Target, an Hpt domain-containing protein from Blautia: MNLAECYGEMGADYQGTMQRLCSEKLIERIVLKFLEDPSFGQLQEGLEMHNHQQAFQAAHTLKGISQNLGFTKLGEASAELTDSLRKALDSTAYVQFEQVKSEYTTAIRTIEKYREGK

Starting nanobody binder, numbered sequentially along the chain: QVQLVESGGGLVQAGGSLRLSCAASGSLFSSSIMGWYRQAPGKQRELVAAILLSGLIYYADSVKGRFTLSRDNAKNTVYLQMNSLKPEDTAVYYCNVQDGGSYWGQGTQVTVSS

The two are predicted to dock like this:
């Protein structure tokens, strides 16, 4: 599986990301580095501990990373959660987190498959 | 919303050095990718170096070992130290920030004479 196929399997925007970053080697480095990014774990922890500031900061960071990488689905889910958390930590945020978790899980699984097939 | 100002370009003899700087307005470093691209006349813009939020730095093969990218988060500024310059490094150098969108500086000319 090549990098473009990895993006296709996740429903991510490879063409747009390539236009913005102008280097497949850079994109690959950032995509593989995403496996080590702590933002999702920090978001999950923040929500579990009812730490509004930690949850908001983590969601905002995850949104930014997702947008930079062209991870459209994860980016959109993270943006909705970020907008809700900017206002309050309530039941809406916990519901929206489930979509973020789903999209994150898909992204991680797909990137791991890409890495293993290199 | 983000404005980028490059400086430090100029004319230098082959083998010389220049240091480029790029100051960003706004609060964008926490999740941003910052980097330098260059474009020679008649060629496509190409990546020179980029630095991620994690501190991971990527260099194009053509500049690896000669150029060093660094950043000062307190000043929202990235620096490109360019050593052992070659005529092939002649280009307009652009600062770029990826942070929810793509933001470009105005460019600074680097000219390396033989």
């Amino acid at each position: 599986m090549n990098l473009a196929e990895c993006y296709g399997e996740m429903g991510a925007d490879y063409q747009g990301t390539m236009q913005r970053l102008c280097s497949e080697k850079l994109i690959e480095r950032i995509v593989l580095k995403f496996l080590e990014d702590p933002s999702f774990g920090q978001l999950q922890e923040g929500l579990e501990m009812h730490n509004h500031q930690q949850a908001f900061q983590a969601a905002h960071t995850l949104k930014g990373i997702s947008q930079n990488l062209g991870f459209t689905k994860l980016g959109e889910a993270s943006a909705e959660l970020t907008d809700s958390l900017r206002k309050a930590l309530d039941s809406t945020a916990y519901v929206q987190f489930e979509q973020v978790k789903s999209e994150y899980t898909t992204a991680i699984r797909t990137i791991e498959k890409y890495r293993e097939g290199k | 919303q983000v404005q980028l100002v490059e400086s430090g370009g100029g004319l230098v003899q082959a083998g010389g050095s220049l240091r480029l700087s790029c100051a960003a307005s706004g609060s964008l470093f926490s999740s941003s990718i910052m980097g330098w691209y260059r474009q020679a006349p008649g060629k496509q813009r190409e990546l020179v170096a980029a630095i991620l939020l994690s501190g991971l730095i990527y260099y194009a093969d053509s500049v690896k070992g000669r150029f060093t990218l660094s950043r000062d988060n307190a000043k929202n500024t990235v620096y490109l130290q360019m050593n052992s310059l070659k005529p092939e490094d002649t280009a307009v150098y652009y600062c770029n920030v990826q942070d929810g969108g793509s933001y470009w500086g105005q460019g600074t000319q680097v000219t390396v004479s033989s």

All structures and binding effects here are computed predictions, not measurements.

## Round 1: Q98N

Suppose Q98N were present in the binder's CDR3. Would it become a poorer binder?

Prediction: Yes, a poorer one. Q98 hydrogen-bonds to both the backbone and side chain of target R20 and rests against target L21. The shorter N98 loses the side-chain bond, which may outweigh a new backbone hydrogen bond from binder G100 to target N68. The starting design remains the current lead.

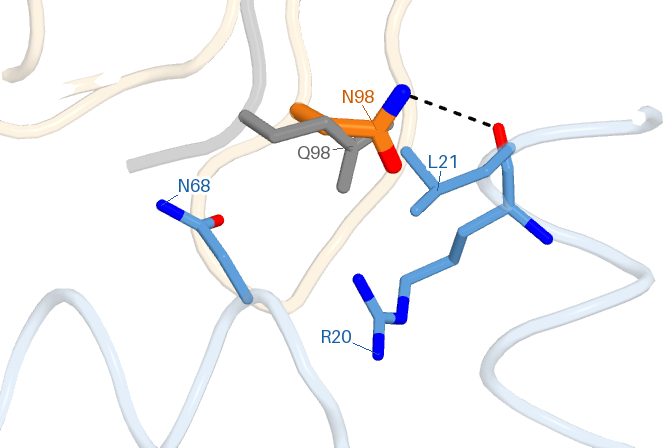
Q98N near target R20, L21 and N68, with the old side chain gray, the new one orange and target residues blue. Each close-up shows one of several predicted models, with close polar atoms joined by dashes; a bond that most other predictions lack is treated as absent in the text.

## Round 2: D99Y

True or false: D99Y in CDR3 changes binding very little.

Prediction: False; binding deteriorates. D99 only grazes target N68, and Y99 makes no lasting contact, so the contacts offer little explanation. The substitution is dropped.

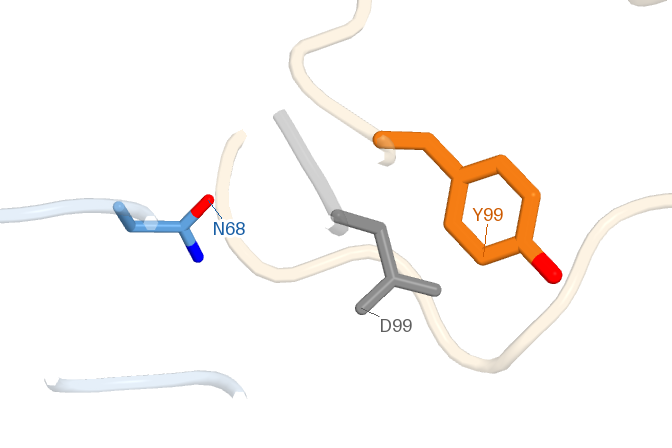
D99Y beside target N68.

## Round 3: L53M

Does L53M in CDR2 weaken the interaction with the target?

Prediction: No, the interaction tightens. Neither leucine nor the more flexible methionine touches the target consistently here, leaving the gain unexplained. L53M joins the current lead.

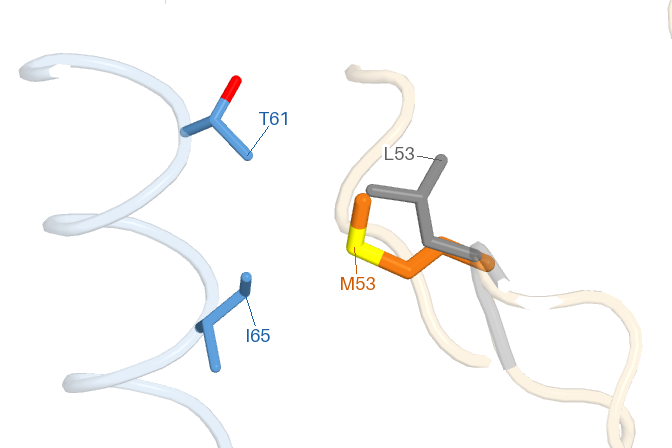
L53M with target T61 and I65.

## Round 4: Y58K and D99Y

Will the target be bound less tightly after Y58K in CDR2 and D99Y in CDR3?

Prediction: Yes, much less tightly. Y58 lies against target K25 and L26, while D99 brushes target N68. The variant cannot be placed reliably, so its contacts are unknown. A lysine near target K25 could be repelled, but D99Y is already unfavorable alone. Neither is kept.

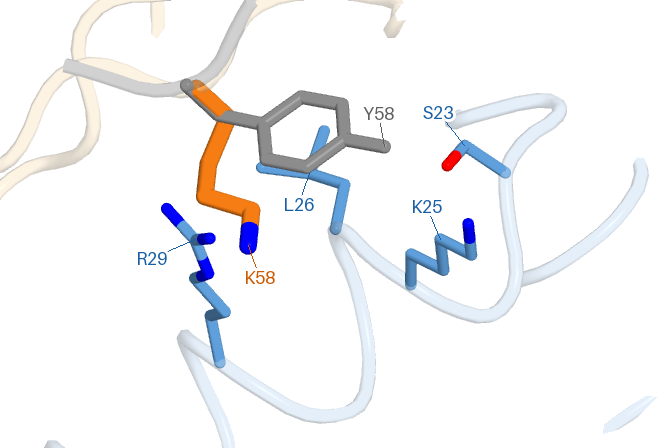
Y58K, with the variant overlaid on the earlier pose, near target S23, K25, L26 and R29.

## Round 5: L52Y

What is the expected binding outcome of L52Y in CDR2?

Prediction: Probably improved binding. Both residues sit against target I30, and tyrosine's broad ring may cover that hydrophobic side chain better. The current lead now carries L52Y and L53M.

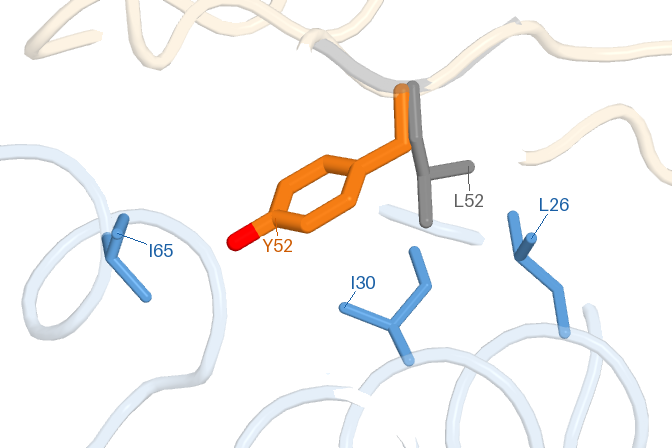
L52Y among target L26, I30 and I65.

## Round 6: Q98N

Suppose Q98N were present in this updated lead. Would it bind more poorly?

Prediction: No, about as well as before. N98 again keeps only the backbone hydrogen bond to target R20, along with the contact to target L21. This time binder I33 also reaches L21, which may compensate. Q98 stays.

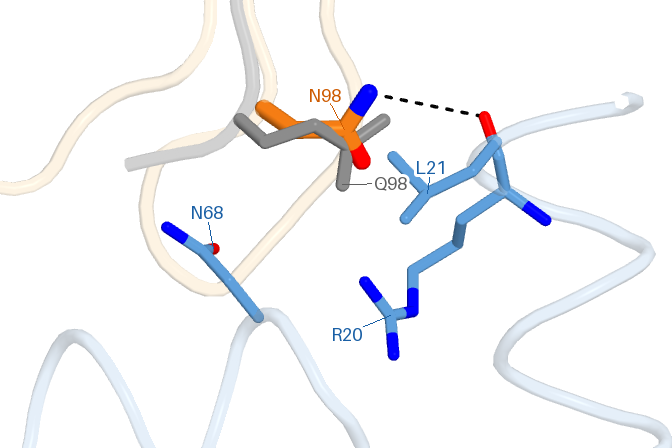
Q98N with target R20, L21 and N68.

## Round 7: S31A and Y52F

True or false: compared with the current lead, S31A in CDR1 plus Y52F in CDR2 changes binding very little.

Prediction: False; binding deteriorates sharply. A31 preserves serine's contacts with target G64 and I65 and its backbone hydrogen bond to target N68. F52 still meets target I30 and adds L26, so the contacts do not explain the drop. Each substitution removes a hydroxyl, and either loss could matter. Both are discarded.

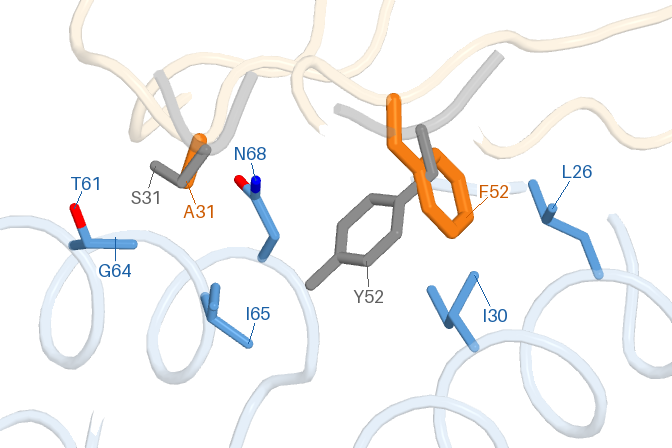
S31A and Y52F with target L26, I30, T61, G64, I65 and N68.

## Round 8: S30V and L56I

Do S30V in CDR1 and L56I in CDR2 weaken the interaction?

Prediction: Yes, they weaken it. V30 settles against target T61, which S30 only skims, and I56 keeps leucine's contact with target K33. Both new side chains branch close to the backbone and might strain their loops, but their effects cannot be separated. The current lead stands.

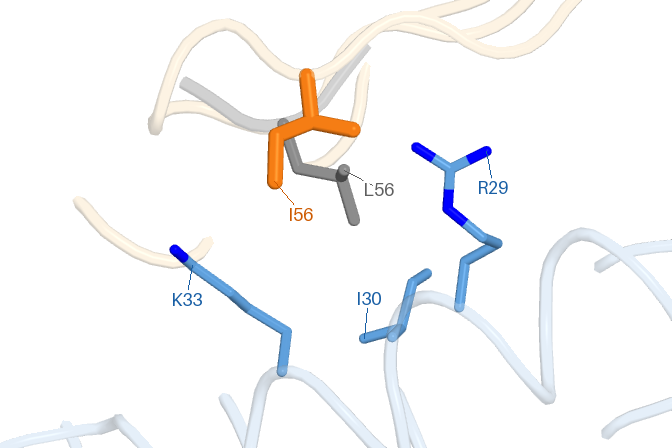
L56I near target R29, I30 and K33.

## Round 9: D99N

Will the target be bound less tightly after D99N in CDR3?

Prediction: No, about equally tightly. Both residues make only glancing contact with target N68, suggesting that the negative charge contributes little. D99 is retained.

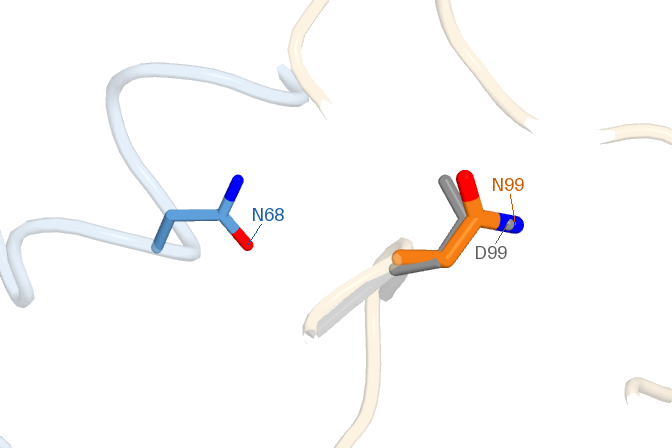
D99N beside target N68.

## Round 10: Y52K

What is the expected binding outcome of Y52K in CDR2?

Prediction: Probably greatly diminished binding. The ring that covers target I30 is gone, and no dependable pose emerges. A charged lysine plausibly suits this hydrophobic patch poorly. Y52 stays.

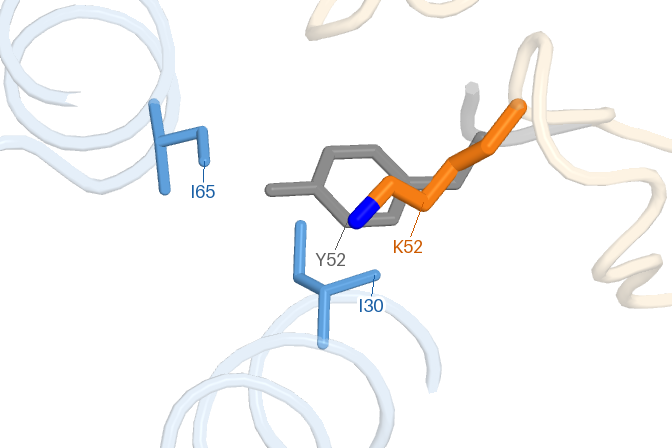
Y52K with target I30 and I65.

## Round 11: I33V

Suppose I33V were present in CDR1. Would the nanobody become a poorer binder?

Prediction: Yes, a much poorer one. I33 presses against target N68, whereas the valine variant's placement is uncertain. Valine is just one carbon smaller, so a precise fit may matter here. I33 is kept.

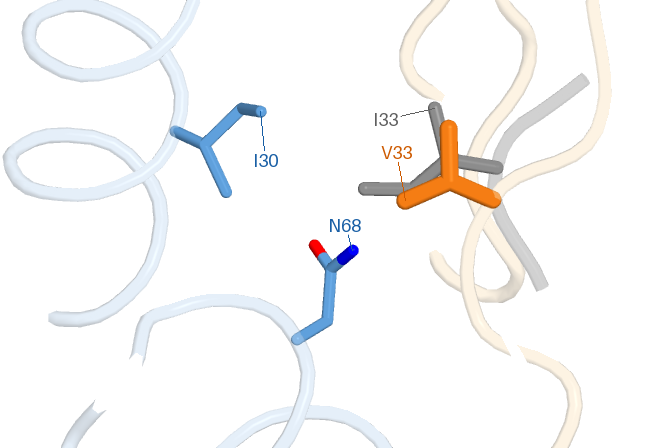
I33V near target I30 and N68.

## Round 12: F29I

True or false: F29I in CDR1 changes binding very little.

Prediction: False; binding deteriorates. F29 leans on target H60, but I29 finds no stable partner. Although binder I33 gains target L21, binder S31 loses its contact with target G64 and its backbone hydrogen bond to target N68. This suggests that isoleucine disturbs the loop. It is not carried forward.

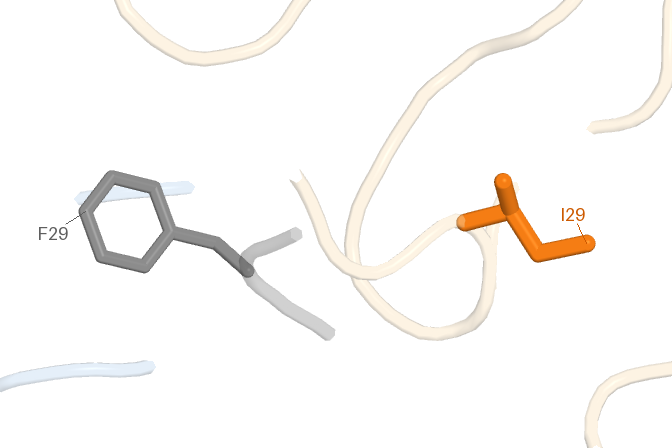
F29I, with the old binder overlaid on the new pose and no target residue close enough to draw.

## Round 13: Y52N

Does Y52N in CDR2 weaken the interaction?

Prediction: Yes, severely. Unlike tyrosine, the small, polar asparagine holds no contact with target I30 or any other target residue. Together with Y52K, this points to a need for nonpolar bulk. The current lead keeps Y52.

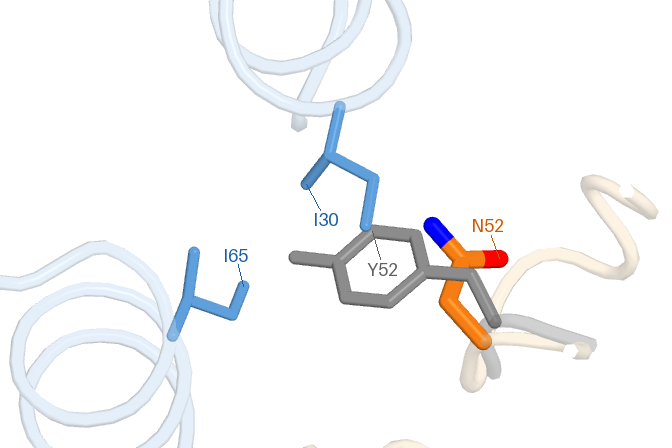
Y52N with target I30 and I65.

## Round 14: Q98Y

Will the target be bound less tightly after Q98Y in CDR3?

Prediction: Yes, far less tightly. Y98 lies against target R20 and N68 but gives up both hydrogen bonds to R20 and the contact with target L21. Binder Y37 also loses its packing against L21, though binder I33 gains some. The ring apparently cannot replace glutamine's amide, and Q98 stays.

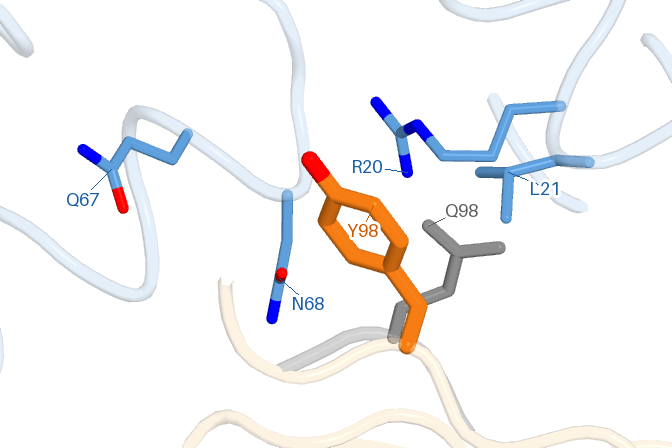
Q98Y among target R20, L21, Q67 and N68.

## Round 15: Y58I

What is the expected binding outcome of Y58I in CDR2?

Prediction: Probably unchanged binding. I58 preserves the contacts with target K25 and L26 and adds R29, so a ring seems dispensable. Binder I33 and S54 pick up target L21 and K33, respectively, and the backbone of binder Y59 hydrogen-bonds to target K25. These additions bring no clear benefit, and Y58 remains.

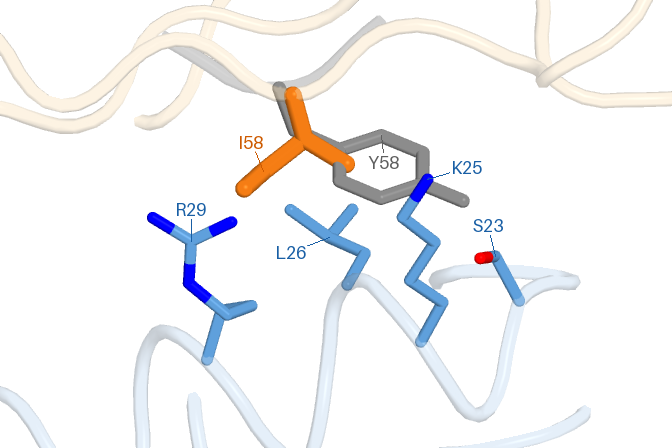
Y58I near target S23, K25, L26 and R29.

## Round 16: F29S and S32A

Suppose F29S and S32A were present in CDR1. Would the nanobody become a poorer binder?

Prediction: No, a much better one. S29 only brushes target H60, where F29 makes fuller contact, and A32 grazes target N68 just as S32 does. The contacts do not account for the gain. Smaller residues may let the loop settle better, but neither substitution is tested alone. Both enter the current lead.

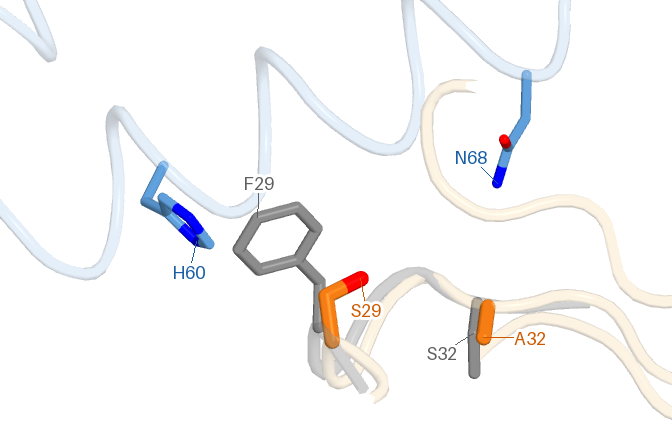
F29S and S32A with target H60 and N68.

## Round 17: Y58H and D99L

True or false: Y58H in CDR2 plus D99L in CDR3 changes binding very little.

Prediction: True. H58 keeps tyrosine's contacts with target K25, L26 and R29 and adds a hydrogen bond to R29. L99, like D99, hardly reaches target N68. Binder Q98 loses its packing against target R20, possibly offsetting the new bond. Neither substitution is adopted.

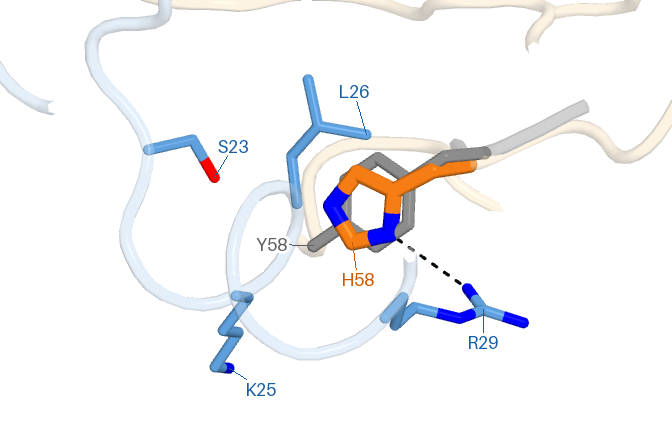
Y58H near target S23, K25, L26 and R29.

## What this target wants

The best design carries F29S, S32A, L52Y and L53M and is predicted to bind far better than the start: QVQLVESGGGLVQAGGSLRLSCAASGSLSSSAIMGWYRQAPGKQRELVAAIYMSGLIYYADSVKGRFTLSRDNAKNTVYLQMNSLKPEDTAVYYCNVQDGGSYWGQGTQVTVSS

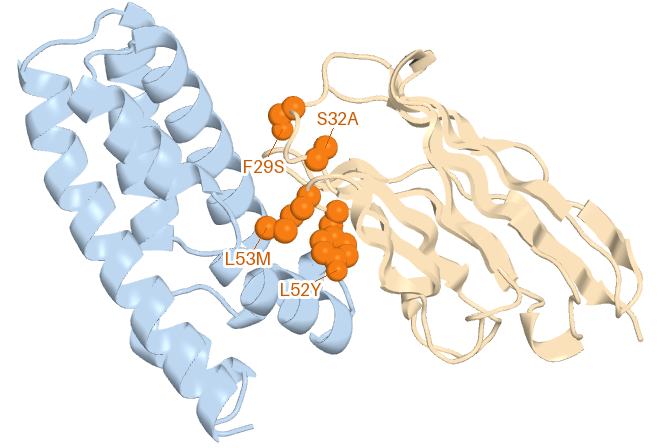
The final complex, with the target pale blue, the binder pale orange and the substituted side chains as orange spheres.

The predictions favor nonpolar bulk over target L26 and I30, with tyrosine the best residue tried at binder position 52. Methionine is preferred to leucine at 53 and reaches target I30, K33 and D37 in the final model. Binder position 58 accepts tyrosine, isoleucine or, alongside D99L, histidine, all of which cover target K25 and L26.

Around target R20 and L21, the models favor the long, hydrogen-bonding amide of binder Q98. The framework, never varied, also contributes: Y37 hydrogen-bonds to the backbone of target L21, L47 meets target S23 and L26, and D61 forms a salt bridge with target K25.

In CDR1, the predictions favor I33 against target N68 and the small pair S29 and A32. Binder S31 sits against target G64 and I65, with hydrogen bonds to target T61 and N68.

They argue against lysine or asparagine at binder position 52, valine at 33, isoleucine at 29 and tyrosine at 98 or 99. The pairs S31A with Y52F, S30V with L56I, and Y58K with D99Y are also disfavored. Extra contacts alone do not reliably improve predicted binding.